# Designing a nanobody against a HicA family toxin

The target is a bacterial HicA family toxin, from a type II toxin-antitoxin system.

Target sequence: MKLPRDLSGTEVARRLARHYGYRVTRTRGSHMTVTLTARGEDHQVTVPRHRDVRIGTLNAIIADVAAFLGLPKQAVCDTLFG

Starting nanobody: QVQLVESGGGSVQAGGSLRLSCAASGRTDSINDMAWFRQAPGKERENVAVISWDGGSTYYAESVKGRFTISRDNAKNTVYLQMNSLKPEDTAVYYCAAADWIAPDPPSPNEYNYWGQGTQVTVSS

The predicted pose of the binder on its target:
Amino acid sequence: MKLPRDLSGTEVARRLARHYGYRVTRTRGSHMTVTLTARGEDHQVTVPRHRDVRIGTLNAIIADVAAFLGLPKQAVCDTLFG
Amino acid sequence: QVQLVESGGGSVQAGGSLRLSCAASGRTDSINDMAWFRQAPGKERENVAVISWDGGSTYYAESVKGRFTISRDNAKNTVYLQMNSLKPEDTAVYYCAAADWIAPDPPSPNEYNYWGQGTQVTVSS
């Protein structure tokens, strides 16, 4: 799985909003909580609010979203960055 | 409560440049997107540019791409619009706007919580 480098957290949040409907529900300092409600369940993901999100952090966000949506990680990656 | 104050508007000949500033005050720490909109007489308010909190996500209207640059200085709580290669069709009142959230696409004006009073830009032939 190839992930973009130098991606900002706010761009990650915008792509999650655009492609899956996540919305910012809380902002505190250097991080945001983005929330999606599906199947009667709220899923919250913490996204950093700074440039150059580490690849490990980005991978963890993708894995978390994929697990909630019941999708392969690669499918989520392709949707967000393909 | 957030207050937005624009400055830097004025008159310029076609081909010229202007730099708009928007100073934010109040409870600014929850602001995510800041944007410039404009409204020409007899037209609807349209998005010009958007910039996210960390500056890593920007959007430009097609009519201004390559000519305008949005930037942000969070230490000063200020957003700028550098306008180069100005054309008469850029003549409008320019408004600064801010939102607590991050919109999924170039948002309409009703996606924004806070607005300035606007600054006039006039580009003559």
């Amino acid at each position: 799985m190839k992930l973009p480098r130098d991606l900002s957290g706010t761009e990650v949040a915008r792509r999650l909003a655009r492609h899956y409907g996540y919305r910012v529900t809380r902002t505190r300092g250097s991080h945001m909580t983005v929330t999606l409600t599906a199947r009667g369940e709220d899923h919250q993901v913490t996204v950093p609010r700074h440039r150059d999100v580490r690849i490990g952090t980005l991978n963890a966000i993708i894995a978390d979203v994929a697990a909630f949506l019941g999708l392969p990680k690669q499918a989520v990656c392709d949707t967000l960055f393909g | 409560q957030v207050q937005l104050v624009e400055s830097g508007g004025g008159s310029v000949q076609a081909g010229g440049s202007l730099r708009l500033s928007c100073a934010a005050s109040g409870r600014t720490d929850s602001i995510n997107d800041m944007a410039w909109f404009r409204q020409a007489p007899g037209k609807e308010r349209e998005n010009v540019a958007v910039i996210s909190w960390d500056g890593g996500s920007t959007y430009y209207a097609e009519s201004v791409k390559g000519r305008f640059t949005i930037s942000r200085d969070n230490a000063k709580n200020t957003v700028y619009l550098q306008m180069n290669s100005l054309k008469p069709e850029d003549t409008a009142v320019y408004y600064c706007a801010a939102a607590d959230w991050i919109a999924p696409d170039p948002p309409s004006p009703n996606e924004y919580n806070y607005w300035g009073q606007g600054t006039q830009v006039t580009v003559s032939s």

The site on the toxin spans a helix (G9, T10, E11, A13, R14, A17, R18), strand residues V24, T27 and M32, and loop residues S8, R49, H50 and R51. Both chains are numbered sequentially, with no antibody numbering scheme. Every structure and outcome here is computed, and none is measured.

Each step edits the nanobody and compares the result with the baseline, meaning the best design so far.

## CDR1 and CDR2 around the target's R49

Step 1 is S30V + I31F in CDR1. S30 only grazes the target's T27, while the backbone of I31 hydrogen-bonds to the target's R49. The pair is far inferior by the score, with no reliable binding pose. Bulkier side chains may reshape the loop, though neither edit can be singled out.

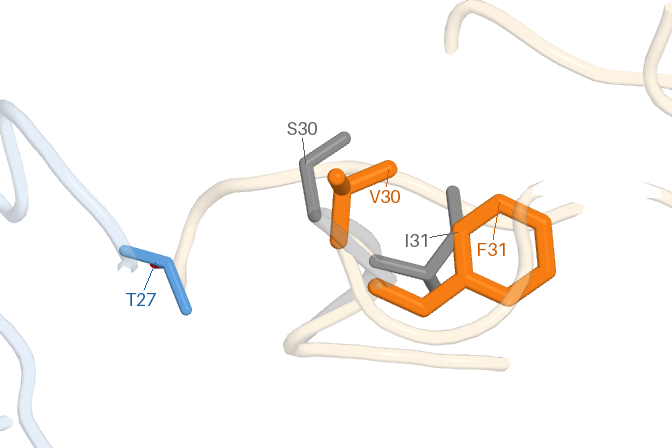
S30V + I31F near the target's T27, with old side chains in gray, new ones in orange and target residues in blue. The close-ups each come from a single predicted structure, whose polar contacts are dashed; the discussion ignores those that don't recur across predictions.

Step 2, W53F, changes a CDR2 residue that rests against the target's R49. It is predicted to boost binding and becomes the baseline. F53 keeps that contact, while the binder's N32 gains packing on the target's M32 and the binder's P104 loses it on the target's R18. The smaller ring still offers arginine a flat face and perhaps fits more easily.

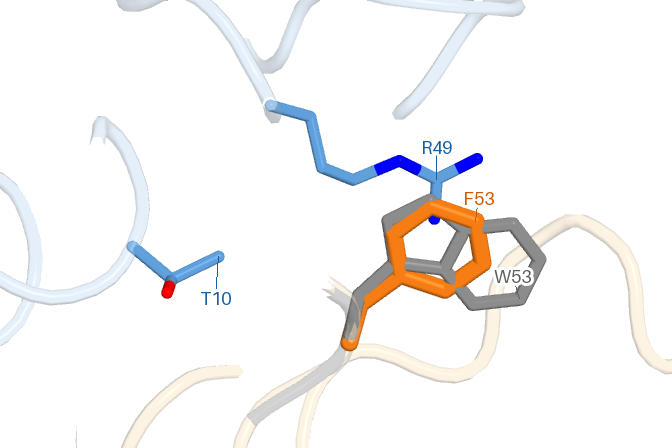
W53F with the target's T10 and R49.

Step 3 is S30A + I102F. S30 lightly brushes the target's T27 and R49, whereas I102 in CDR3 nestles among the target's T10, A13, R14, V24 and M32. Predicted binding diminishes sharply, and no dependable pose emerges. A rigid ring may be too large for isoleucine's niche, but S30A could also contribute.

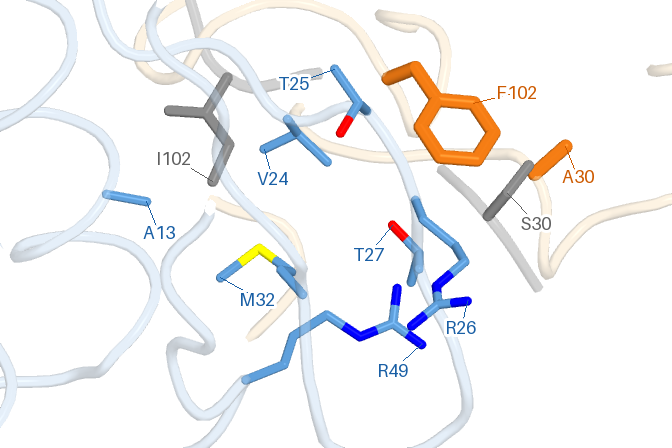
S30A + I102F with target residues including A13, V24, T27 and M32.

Step 4 combines F53L + G55V. F53 lies against the target's R49, and the backbone of G55 hydrogen-bonds to the target's R51. By the score this variant is far inferior, and its placement is uncertain. It removes both an aromatic face and glycine's backbone freedom, either of which could matter.

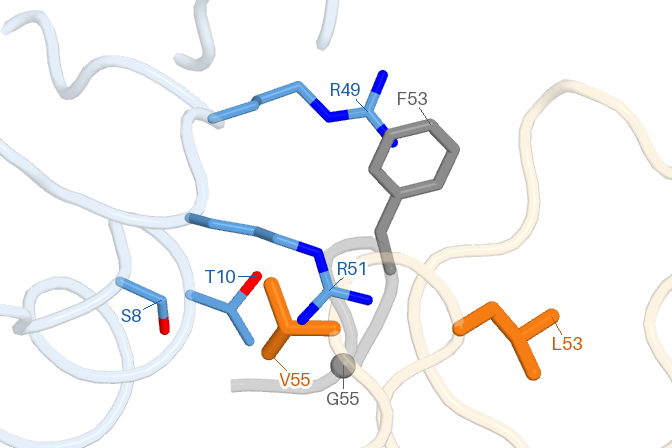
F53L + G55V with the target's S8, T10, R49 and R51.

## The binder's aspartates and their neighbors

Step 5, D100V, replaces a CDR3 residue that hardly reaches the target's V24 and T27. The edit is predicted to diminish binding greatly, leaving no trustworthy pose. Such faint contacts do not explain the result.

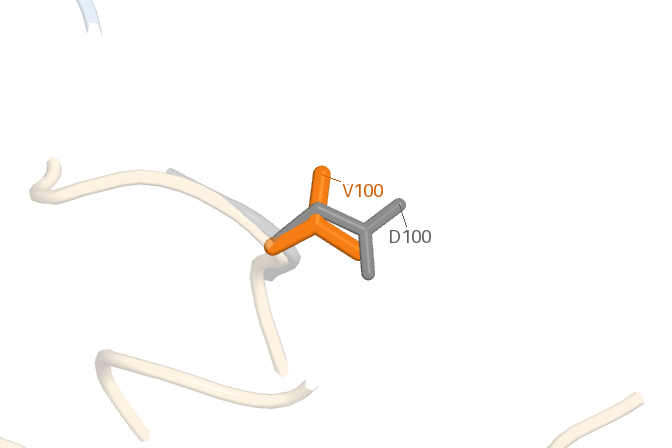
D100V, with no target residue close enough to be drawn.

Step 6 is D54Q in CDR2. D54 hydrogen-bonds to the target's S8 and T10 and to the backbone of G9, T10 and H50. It also packs against the target's T10 and R49 to R51, and its own backbone bonds to R51. The variant is far inferior by the score and cannot be placed reliably. A short carboxylate suits the start of a helix, where backbone NH groups lack partners, and the longer, neutral glutamine probably cannot stand in.

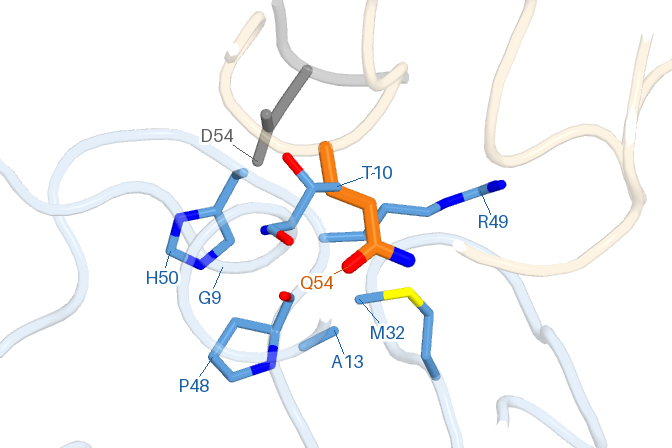
D54Q with target residues including G9, T10, R49 and H50.

Step 7 is D33L + G56N. D33 in CDR1 forms a salt bridge with the target's R14, and G56 in CDR2 skims the target's S8, T10, E11 and R51. A large drop in binding is predicted, with no settled pose. Losing the charge pair is a plausible cause, as is crowding at position 56.

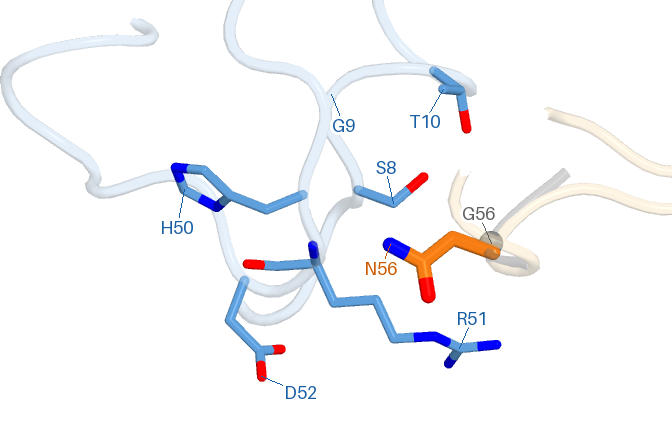
G56N with target residues including S8, T10 and R51.

Step 8, D54E, keeps the charge but lengthens the side chain that bonds to the target's S8, G9, T10 and H50. The result is far inferior by the score, without a credible pose. Charge alone seems insufficient, since one extra carbon probably puts the carboxylate out of register.

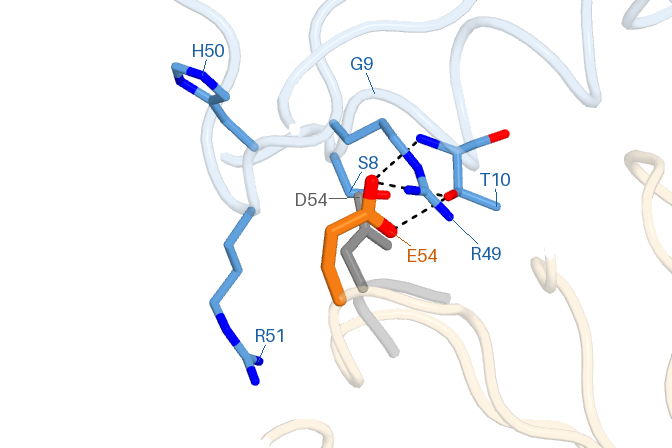
D54E with the target's S8 to T10 and R49 to H50 and R51.

Step 9 pairs S30Y + D54Q, altering a marginal contact with the target's T27 and R49 along with the aspartate's hydrogen-bond network. It is predicted to diminish binding severely and yields no firm pose. D54Q did the same alone, so this shows only that tyrosine does not rescue it.

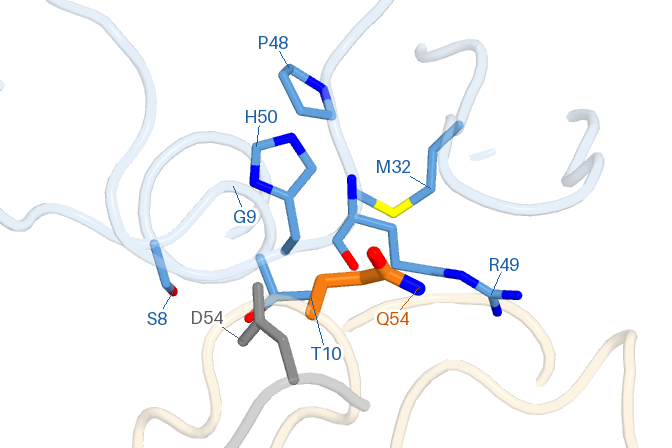
D54Q with target residues including S8, G9, T10 and H50.

## Along the target's helix

Step 10 is S57T. In CDR2, S57 hydrogen-bonds to the target's E11 and R14 and packs on E11. Threonine is far inferior by the score. T57 retains only the bond to E11. The binder's P104 regains the target's R18, but three other binder contacts vanish: N32 with the target's M32, W101 with its V24, and the E111 salt bridge with its R23. The added methyl may keep the hydroxyl from bridging both helix residues.

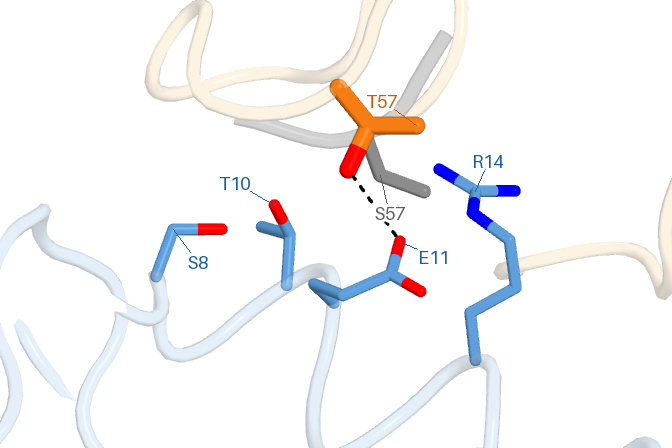
S57T with the target's S8, T10, E11 and R14.

Step 11, S57T + I102V, changes both the serine linking the target's E11 and R14 and the isoleucine seated between its helix and strands. Predicted binding is much diminished. T57 bonds to the target's E11 and packs on R14 without bonding to it, while V102 keeps A13, R14 and V24 but loses T10 and M32. Valine may underfill the niche, although S57T alone already causes a large drop.

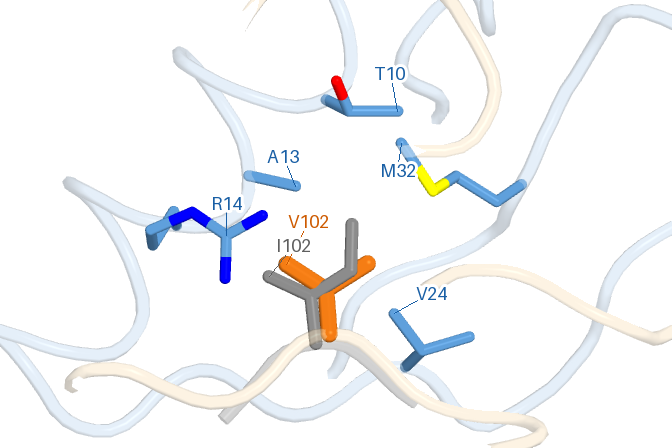
I102V with the target's T10, A13, R14, V24 and M32.

Step 12, A103G, trims a CDR3 residue whose backbone hydrogen-bonds to the target's R14. By the score it is greatly inferior. That bond survives, yet the binder's N32, W101 and E111 lose their contacts with the target's M32, V24 and R23, respectively. Glycine may leave CDR3 too flexible.

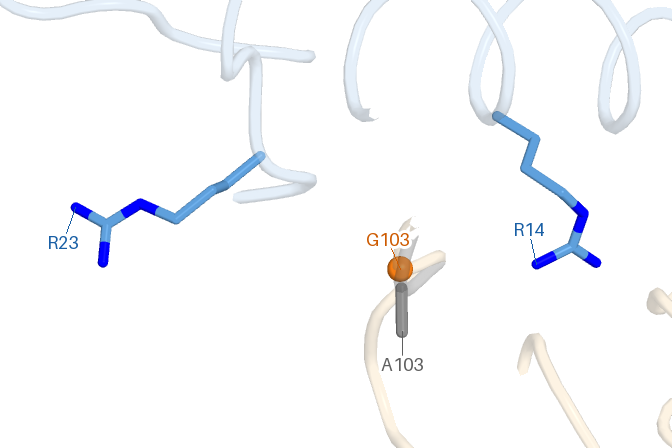
A103G with the target's R14 and R23.

Step 13 is D105W, at a CDR3 residue that forms a salt bridge with the target's R18. It is predicted to diminish binding strongly, and no convincing pose is found. The large indole may fit poorly here, though the edit changes charge as well as size.

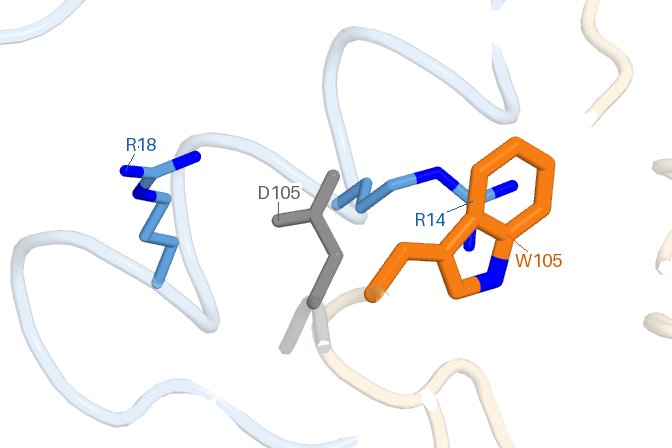
D105W with the target's R14 and R18.

Step 14 makes D33L alone, removing the salt-bridge partner of the target's R14. This design is far inferior by the score and lacks a reliable pose. The edit is therefore enough to account for step 7, probably because leucine cannot balance the arginine's charge.

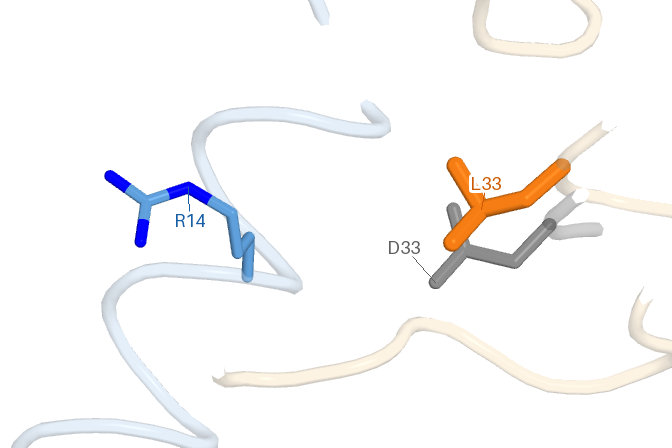
D33L with the target's R14.

Step 15 is D100V + D105Y. D100 sits at the fringe of the target's V24 and T27, and D105 pairs with the target's R18. The combination is superior by the score and becomes the baseline.

V100 remains peripheral. Y105 gives up the salt bridge and instead hydrogen-bonds to and packs on the target's R14, while the binder's P104 regains R18. The binder's N32, D54 and E111 lose packing on the target's M32, packing on its R51 and the bridge to its R23, respectively. Tyrosine's ring and hydroxyl both suit arginine, which may explain the gain. Since D100V alone was far inferior, its effect depends on position 105, but D105Y is not tested alone and the credit stays with the pair.

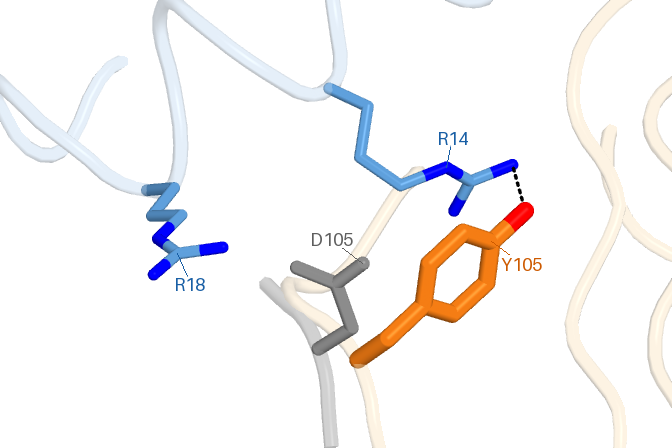
D105Y with the target's R14 and R18.

## The CDR2 turn and the niche at position 102

Step 16 is G56S + I102V. G56 just skirts the target's S8, T10, E11 and R51, and I102 fills the niche that includes the target's M32. The prediction is for greatly diminished binding. S56 gains a hydrogen bond to the target's S8, but the binder's D54 loses its bonds to S8 and G9, and the binder's S52 loses its bond to T10. V102 again falls short of the target's M32. The new hydroxyl may disrupt a better network, though either edit could be responsible.

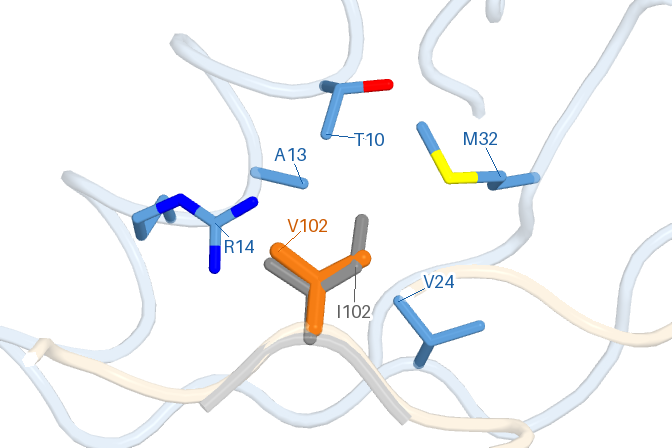
I102V with the target's T10, A13, R14, V24 and M32.

Step 17 is S52D + F53V. S52 bonds to and packs on the target's T10, and F53 covers the target's R49. The pair proves far inferior by the score, with no dependable pose. A second carboxylate near the binder's D54 may be unfavorable, and valine lacks a ring, but the two effects cannot be separated.

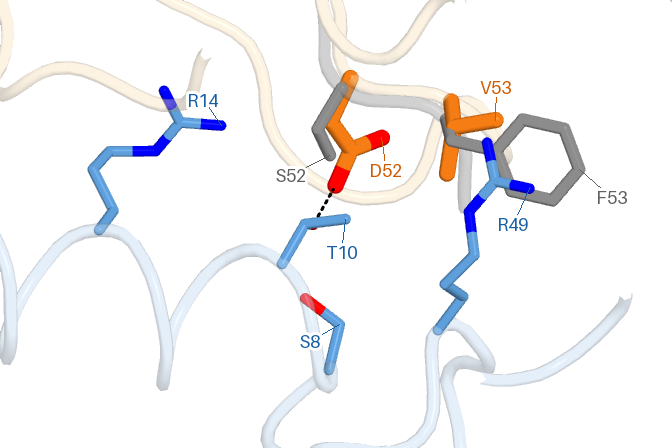
S52D + F53V with the target's S8, T10, R14 and R49.

Step 18, G55R + G56A, replaces the glycine whose backbone bonds to the target's R51 and its neighbor, which grazes the target's S8, T10, E11 and R51. Binding is predicted to diminish steeply, and the pose is unresolved. The turn may need its glycines, and the new arginine may be repelled by this positive surface.

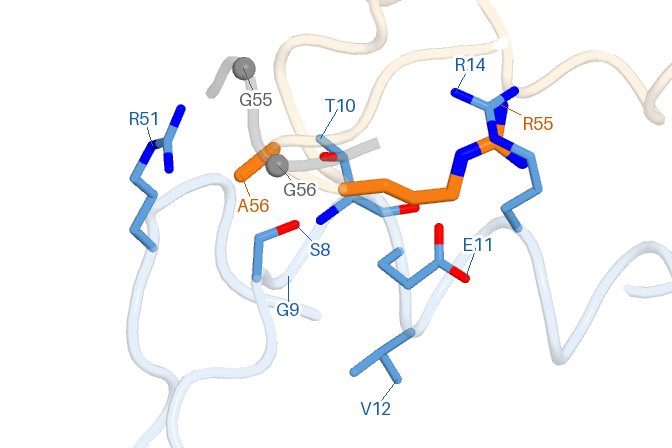
G55R + G56A with target residues including S8, T10, E11 and R51.

Step 19 makes F53L alone, at the ring resting on the target's R49. Leucine is far inferior by the score and gives no credible pose. With both tryptophan and phenylalanine supporting the complex, the likely need is an aromatic face and not hydrophobicity alone.

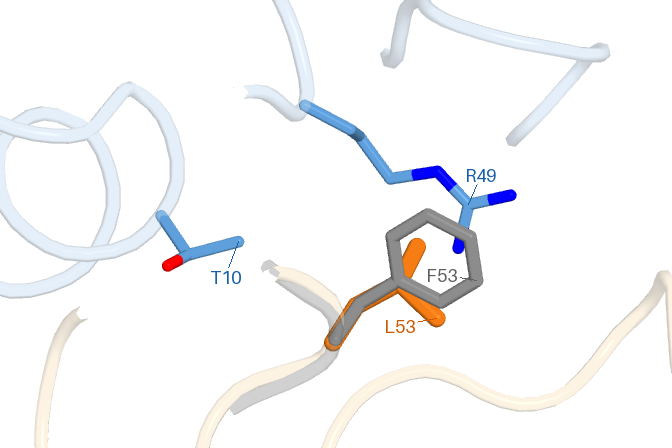
F53L with the target's T10 and R49.

## The whole interface

The best design comes from step 15 and carries W53F + D100V + D105Y. It is far superior to the starting nanobody by the score, and its interface is predicted with confidence.

Final sequence: QVQLVESGGGSVQAGGSLRLSCAASGRTDSINDMAWFRQAPGKERENVAVISFDGGSTYYAESVKGRFTISRDNAKNTVYLQMNSLKPEDTAVYYCAAAVWIAPYPPSPNEYNYWGQGTQVTVSS

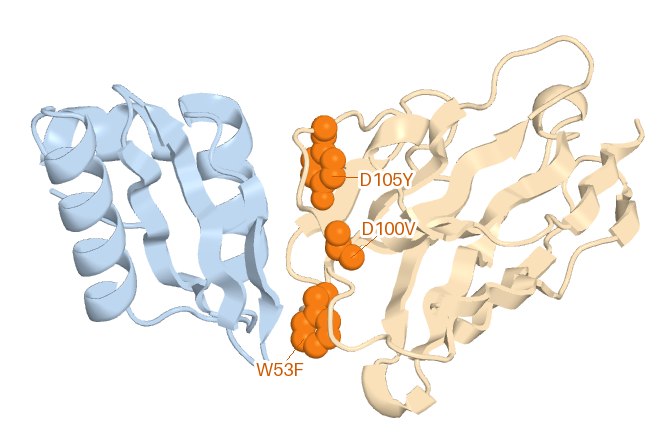
The final complex, with the target in pale blue, the binder in pale orange and the side chains that differ from the start as orange spheres.

The predictions favor a binder that surrounds the target's R14, using a salt bridge from D33 and hydrogen bonds from S57, the A103 backbone and Y105. Tyrosine at 105 is supported only alongside V100, and the salt bridge to the target's R18 is dispensable in that pairing. At the start of the target's helix they favor aspartate specifically at binder position 54, and against the target's R49 an aromatic residue at 53, preferably phenylalanine.

With less certainty, because these positions change only in pairs, they favor keeping the binder's S52, G55 and G56, along with I102 in the niche by the target's A13, V24 and M32. The edits to avoid are a longer side chain at 54, leucine at 33 or 53, threonine at 57, glycine at 103, and either D100V or D105W alone.